# Substitutions in a minibinder against the bS18 alanine N-acetyltransferase

The site on the bacterial [ribosomal protein bS18]-alanine N-acetyltransferase posed a mixed chemical problem. Its strands exposed hydrophobic side chains beside charged ones, and its loops presented aromatic rings and backbone polar groups. A binder had to cover the greasy surface without stranding buried charges.

Target sequence: MNAVLKPETSLRPMQAADLDAVSRIEPTIYPYPWTRGNFKDSLNAGHRCWVYERDGEVIGYAVMMMVLDEAHLLNISIAAPWQGKGYGRSLLAHMMDVGRQHGALHMFLEVRPSNQAALKLYESMGFNEMAIRRGYYPAPNGREDAVLMGAAL

Starting minibinder, 72 residues: MKREELKKILRAFRIIYFLIVRLFFKRREEFEKSGKEPEFYKPLEQFLKAYDKIFKKIVKEYGLNENEFQTQ

Structure prediction before any mutation:
Amino acid sequence: MNAVLKPETSLRPMQAADLDAVSRIEPTIYPYPWTRGNFKDSLNAGHRCWVYERDGEVIGYAVMMMVLDEAHLLNISIAAPWQGKGYGRSLLAHMMDVGRQHGALHMFLEVRPSNQAALKLYESMGFNEMAIRRGYYPAPNGREDAVLMGAAL
Amino acid sequence: MKREELKKILRAFRIIYFLIVRLFFKRREEFEKSGKEPEFYKPLEQFLKAYDKIFKKIVKEYGLNENEFQTQ
């Protein structure tokens, strides 16, 4: 009996050819998605943009802006079928490592307080709450605050 | 001012915002320890409370999409 083959996964820099896949996934995850133009602008600005592949399929992506000693995680996303399987943790760990390799001493992000899974993940990886950005995020019946979190790298 | 130049300026404001957040966080820790209000505590707090409101007004005035400046 042959052993079950494990999926092949890889993390690689995002390229312009990935914009179709990333733009297709984004609105399936978020009610207020980034546009293709947002992702294109980040690539053109030189942000650290990465895709997560599984068996040749893009299943996640992240966009991180680097300035001075700071890494700002602007987008970190896993396609819905692949959520809750550890891919988000792996992608975040990778982005933190990318930040360190490029001289960042701190990483910052915003997260909805209603996103308890993300909050727990960030806390487990060394992020601490620093501030509340009142009404930062849109919501169906108004606005939702953002928790601003930071981690030492 | 051109739209793309304004976007670059608005993204740079994020960096200034986070510098102020880090300074304010240190001041809050000092306040909690000593019970005495540190220097610049209220001005820093006022800046942080006002920042997102002012940012949103600029985005609206210039016809930009606020989602371009919000994280996921």

All structures and outcomes were computed, and none was measured. Each variant was made from the template, the best design at that point. Substitutions refer to the binder, and target residues are identified as such.

## Variant 1: V21L/Y51W/E68R

V21, in the first helix, lay against target M130 and L148, while Y51, in the second, grazed target R133. E68, in the tail loop, touched target N38.

The variant came out far behind in the prediction. It could not be placed reliably, so no contacts explained the loss.

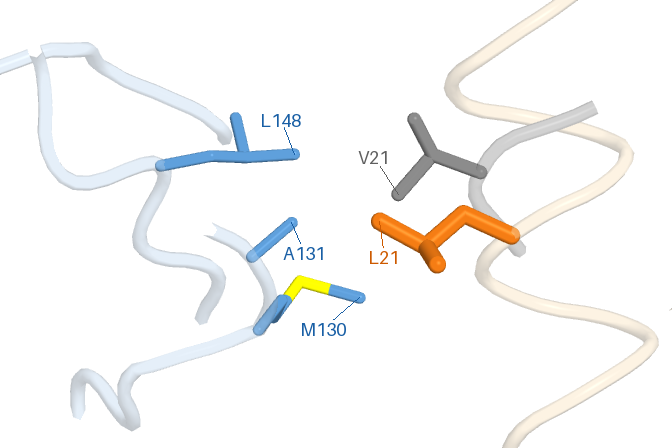
V21L beside target M130, A131 and L148, with the old side chain gray, the new one orange and the target blue. The close-ups each come from a single predicted structure, whose polar contacts are dashed; the description keeps to bonds found in a majority of the models.

## Variant 2: Y51H/E66M/E68S

Y51 and E68 changed again, together with E66, which had formed a salt bridge to target R143.

A large predicted loss followed. The binding geometry was uncertain, though removing that charge pair may have contributed.

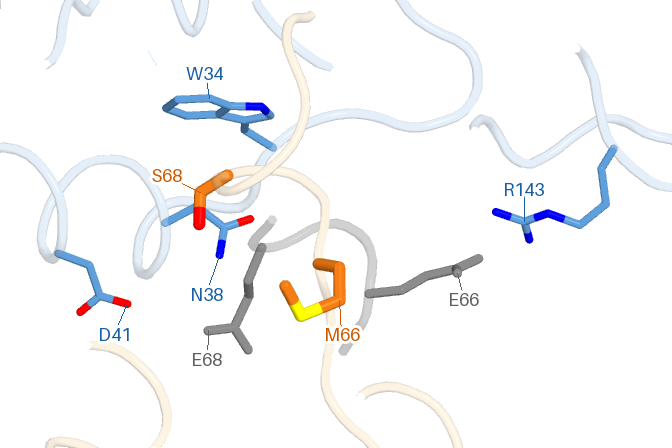
E68S and E66M with target W34, N38, D41 and R143.

## Variant 3: R14Q/L19V/D52S

R14 had contacted target H72 and L74 and paired with target E110. L19 grazed target E70, and D52 paired with target R133.

This variant fell far behind in the prediction. V19 reached target V67 and H72, but Q14 and S52 held no steady contacts, suggesting that the new packing could not replace what both charged residues had supplied.

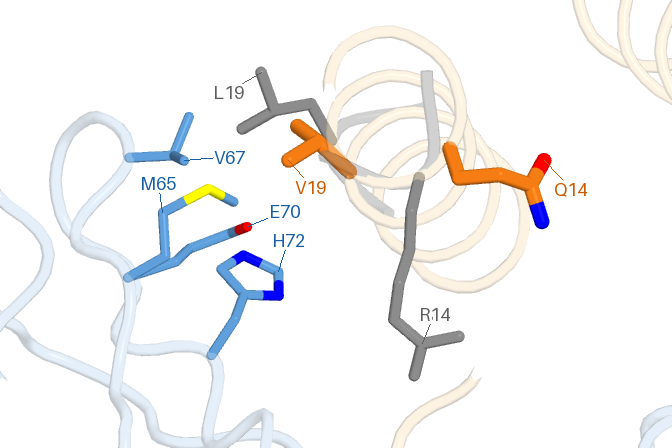
R14Q and L19V near target V67, E70 and H72, with the old binder overlaid on the new pose.

## Variant 4: R14V/Q72R

R14 was replaced along with the terminal Q72, which sat among target Y30, W34 and N75 and hydrogen-bonded to target E26.

The result was a predicted loss. R72 kept that packing but lost the bond to target E26, and V14 was apparently too short to reach the target. Either could have mattered.

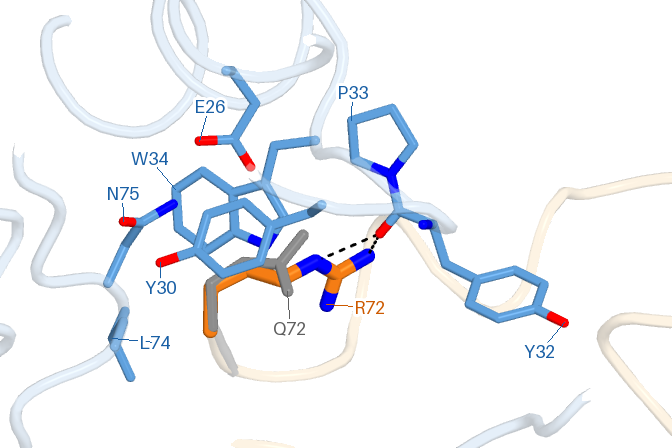
Q72R among target E26, Y30, W34 and N75.

## Variant 5: I15S/Q70L/T71A

I15 had touched target V67. Q70 hydrogen-bonded to the backbone of target Y136, and T71 to target E110 and Y137.

The prediction put this variant behind. All three positions stayed in contact, but L70 and A71 lacked side chains capable of hydrogen bonding, a plausible cost near a carboxylate.

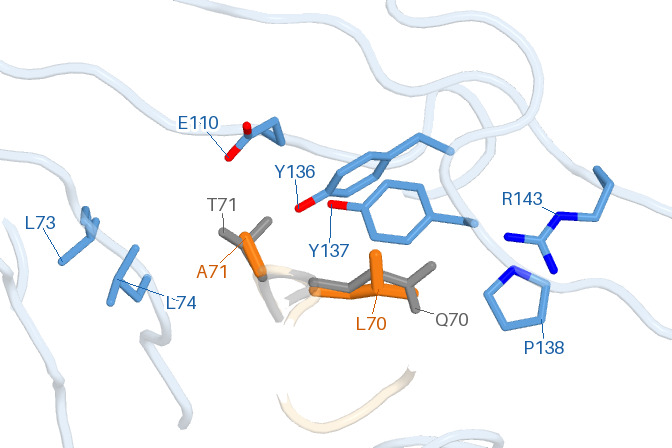
T71A and Q70L with target E110, Y136, Y137 and P138.

## Variant 6: F18Y/V21I/R22A

F18 had rested on target H72, F108 and L148, and V21 on target M130 and L148. R22 formed salt bridges to target D69 and E70.

The variant came out ahead in the prediction and became the template. Y18 met target M65 and H72 and hydrogen-bonded to target E110, which binder R14 released. I21 retained target L148, and A22 touched target E70. Binder L19 now reached target V67 and L68, so a resettled helix may have outweighed the lost salt bridges.

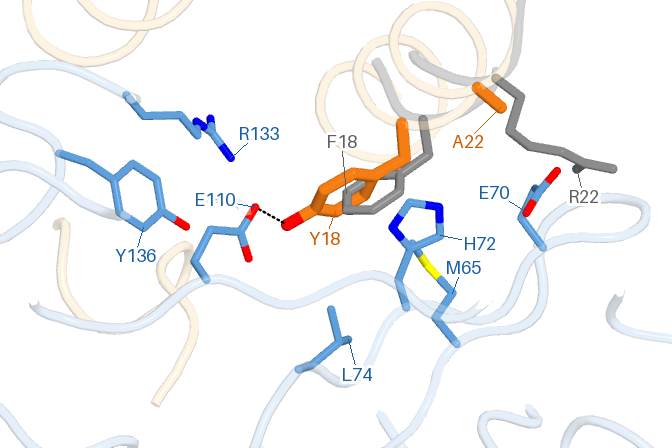
F18Y and R22A near target M65, E70, H72 and E110, with the old binder overlaid on the new pose.

## Variant 7: L19Q/E68N/Q72G

L19 had covered target V67 and L68, E68 touched target T35 and N38, and Q72 lay against target Y30 and W34.

The predicted loss was large, and no dependable pose emerged. Weakening helix packing and the terminal anchor together was a possible cause.

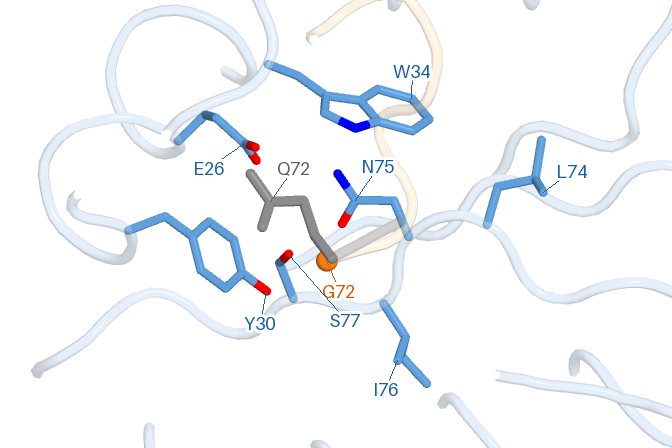
Q72G near target E26, Y30 and W34, with the variant overlaid on the earlier pose.

## Variant 8: Q70K/T71S

Q70 had leaned on target Y136, while T71 touched target L74 and bonded to target E110.

The prediction was essentially unchanged, and the template stayed. K70 preserved the glutamine's contacts and S71 still bonded to target E110, suggesting that threonine's methyl group was dispensable.

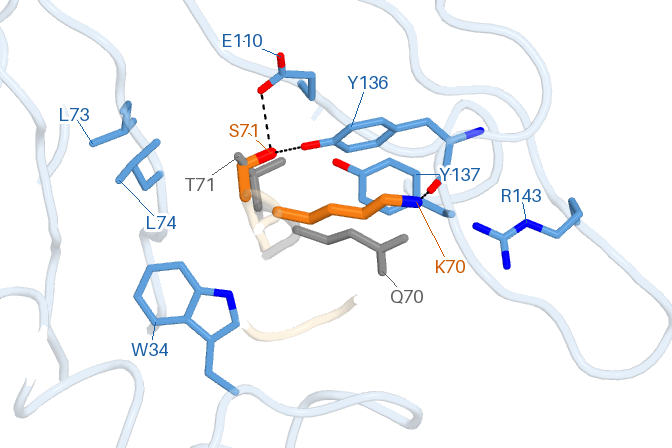
T71S and Q70K with target L74, E110, Y136 and R143.

## Variant 9: Y18Q/F25N

Y18 had contacted target M65, H72 and E110, and F25 covered target F108, M130 and L148.

The pair landed far behind in the prediction, without a trustworthy pose. Smaller polar amides probably substituted poorly for rings on this largely hydrophobic surface.

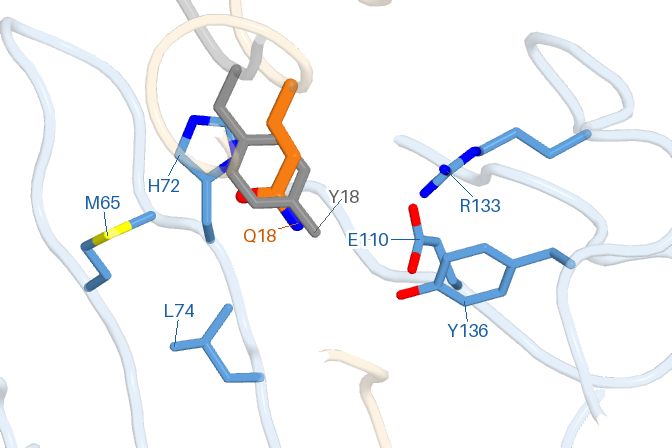
Y18Q beside target M65, H72 and E110.

## Variant 10: K49D/N67K/T71S

K49, in the second helix, had no steady partner. N67 touched target Y32, and T71 bonded to target E110 and Y137.

A predicted gain made this the template. D49 approached target R134, the K67 backbone bonded to target N38, and S71 kept its bond to target E110, although binder Y18 lost its own. Since T71S had been part of a neutral pair, the other substitutions seemed likelier contributors, perhaps through a better charge match with target R134.

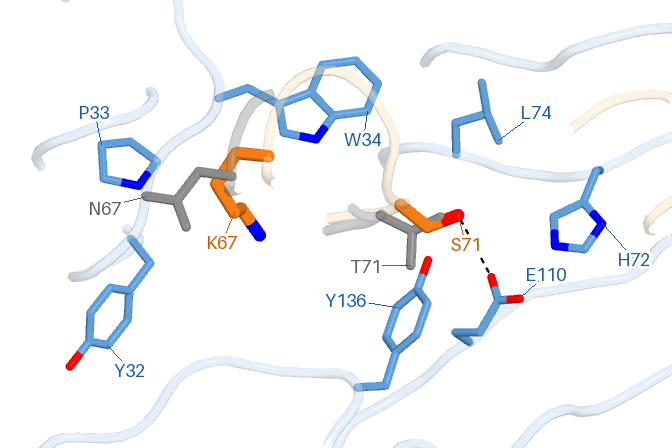
T71S and N67K with target Y32, W34, E110 and Y136.

## Variant 11: F25A/Y41V

F25 now spanned target H106, F108, M130, G150 and A151. Y41, in the second helix, also touched target M130.

Shrinking both brought a large predicted loss. A25 retained only target F108 and M130, and V41 scarcely reached the latter, probably leaving the patch poorly covered.

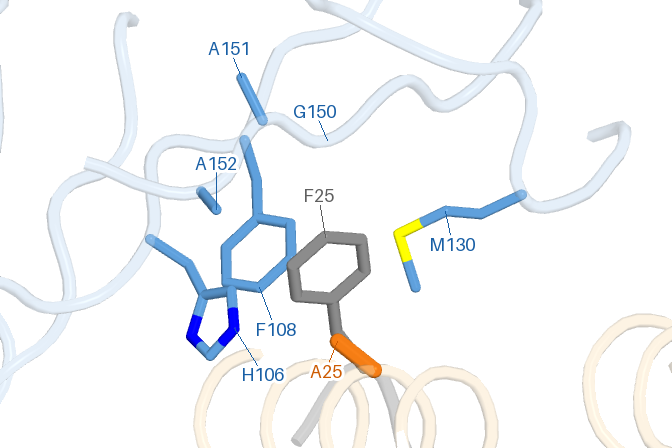
F25A against target H106, F108, M130 and G150.

## Variant 12: Y18H/L19I/S71R

Y18 had lain against target M65, H72 and L74, and L19 against target V67 and L68. S71 bonded to target E110.

The variant finished far behind in the prediction. H18 bonded to target H72, but I19 lost target V67. R71 formed no salt bridge with target E110, possibly because it was too long for that space.

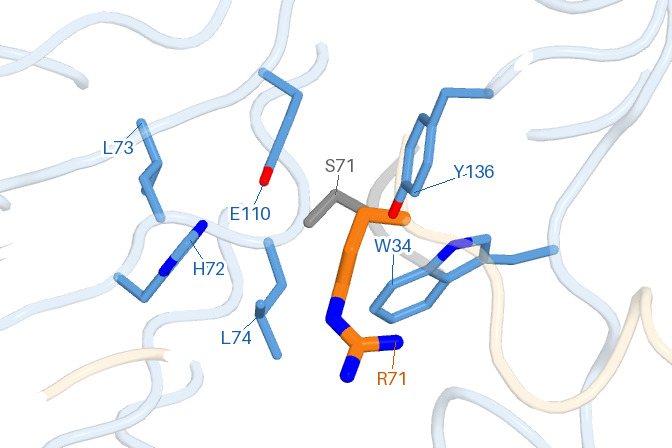
S71R near target L74, E110 and Y136.

## Variant 13: F25H/S71I

F25 had covered the patch around target F108, while S71 offered its hydroxyl to target E110.

The outcome was a large predicted loss. H25 no longer reached target G150 and A151, and I71 touched target L74 and Y136 without the hydroxyl bond. Each substitution seemed to mismatch the polarity of its surroundings.

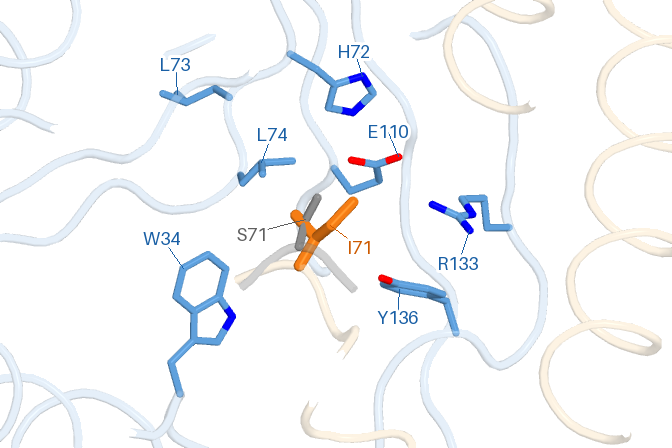
S71I beside target L74, E110 and Y136.

## Variant 14: P38K/N65D

P38, in the second helix, had made no lasting contact, and N65, in the tail, only brushed target T35.

This variant moved ahead in the prediction and was carried forward. D65 hydrogen-bonded to target N38, while binder K38 stayed off the interface. The new bond may have helped, as may removing a proline from a helix.

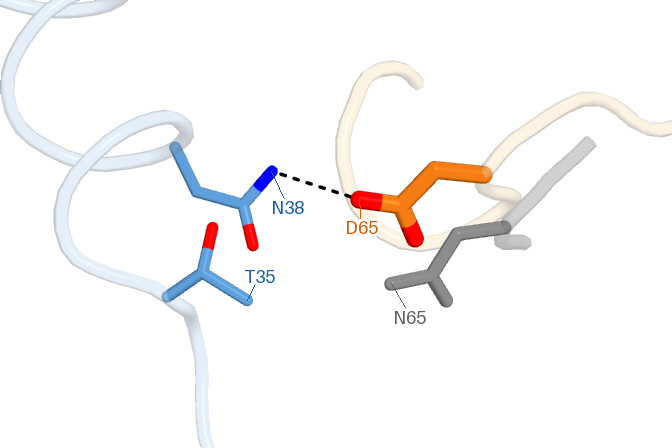
N65D with target T35 and N38.

## Variant 15: E45F/K56Q/Q72G

E45 had bonded to the backbone of target I132, and K56 to that of target R134 and G135. Q72 engaged target E26, Y30 and W34.

The prediction placed the variant far behind. F45 touched only target A131, Q56 made glancing contacts, and G72 kept just a backbone bond to target L74. Emptying the terminal pocket probably contributed, consistent with variant 7.

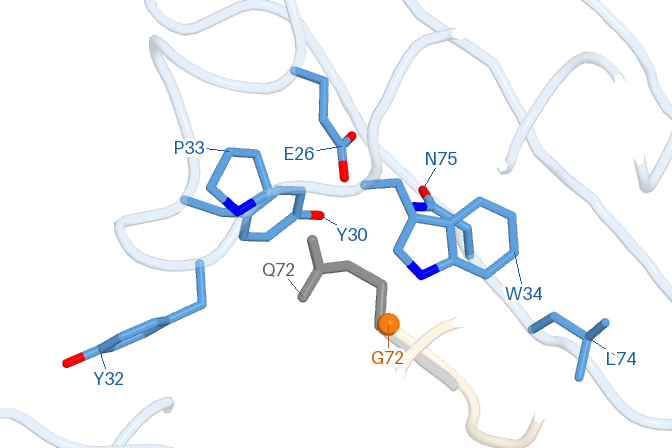
Q72G among target E26, Y30, W34 and N75.

## Variant 16: Y17S/F25Y/K56D

Y17 had bonded to target R133, F25 sat on the patch around target F108, and K56 bonded to target R134 and G135.

The variant came out about level in the prediction and was not adopted. S17 and D56 lost contact, whereas Y25 kept the ring's packing and added bonds to the backbone of target G150, A151 and A152. Gains and losses may have cancelled.

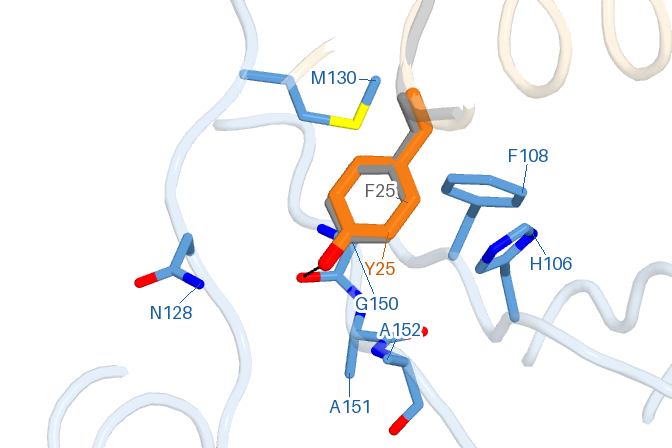
F25Y with target F108, G150, A151 and A152.

## Variant 17: F25M/L48M/S71T

F25 had reached from target H106 to target A151, L48 touched target R133, and S71 bonded to target E110.

A large predicted loss resulted. M25 held only target F108 and M130, M48 added target A131, and T71 kept the hydroxyl bond. Threonine had served in earlier templates, so the missing ring was the likeliest cause.

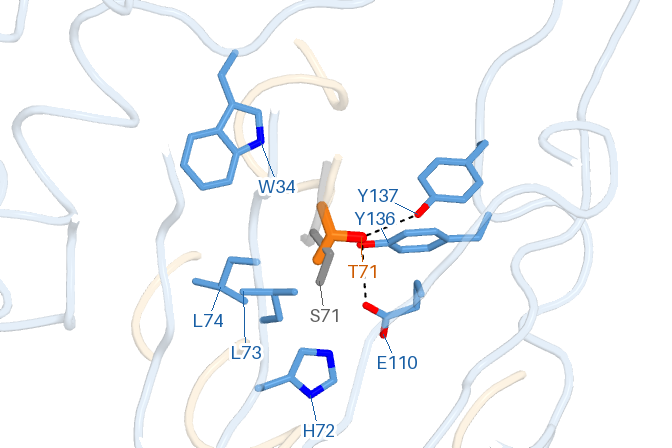
S71T near target L74, E110 and Y137.

## Variant 18: E45Y/K67E/S71G

E45 had contacted target A131 and I132, K67 target P33 and W34, and S71 target L74 and E110.

This combination came out far behind in the prediction. Y45 bonded to the backbone of target M130, E67 shifted toward target Y32, and G71 kept only a backbone bond to target Y136. Losing the hydroxyl and loosening the tail may both have hurt.

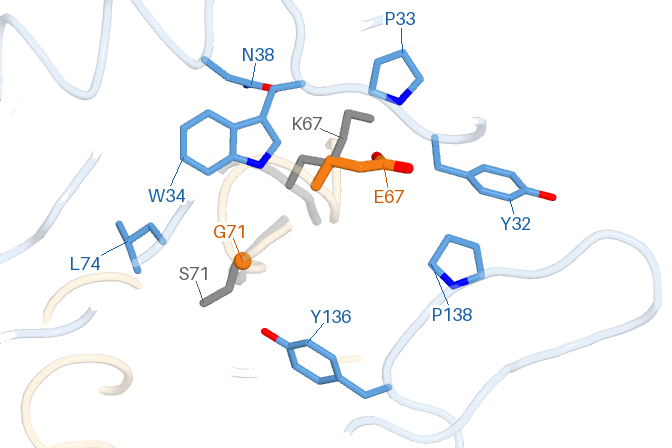
S71G and K67E with target Y32, W34, L74 and Y136.

## The final design

Variant 14, carrying F18Y/V21I/R22A/P38K/K49D/N65D/N67K/T71S, was the best overall. It came out far ahead of the start in the prediction, with a confidently modelled interface.

Final sequence: MKREELKKILRAFRIIYYLIIALFFKRREEFEKSGKEKEFYKPLEQFLDAYDKIFKKIVKEYGLDEKEFQSQ

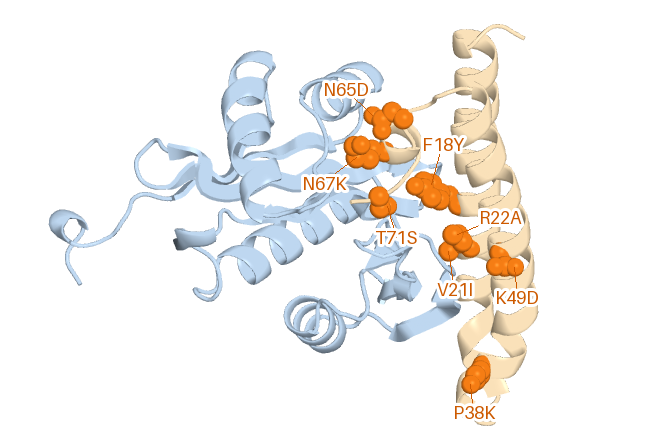
The final complex, with the target pale blue, the binder pale orange and side chains that differ from the start as orange spheres.

## What the predictions favored

Because substitutions came in groups, preferences at single positions remained inferences. On the first helix, the predictions favored a large aromatic ring at 18 against target M65 and H72, and phenylalanine or tyrosine at 25 over target F108 and M130. L19, I21 and A22 supplied nonpolar packing between them, and a long R14 reached target L74. On the second helix, acidic D49 and D52 complemented target R134 and R133.

In the tail, the predictions favored a hydrogen-bond acceptor at 65 for target N38, a small hydroxyl side chain at 71 for target E110, and glutamine at 72 beside target E26, Y30 and W34. The changes to avoid were those that recurred in predicted losses: shortening R14, placing smaller polar residues at 18, giving up the six-membered ring at 25, removing the hydroxyl at 71 and reducing Q72 to glycine.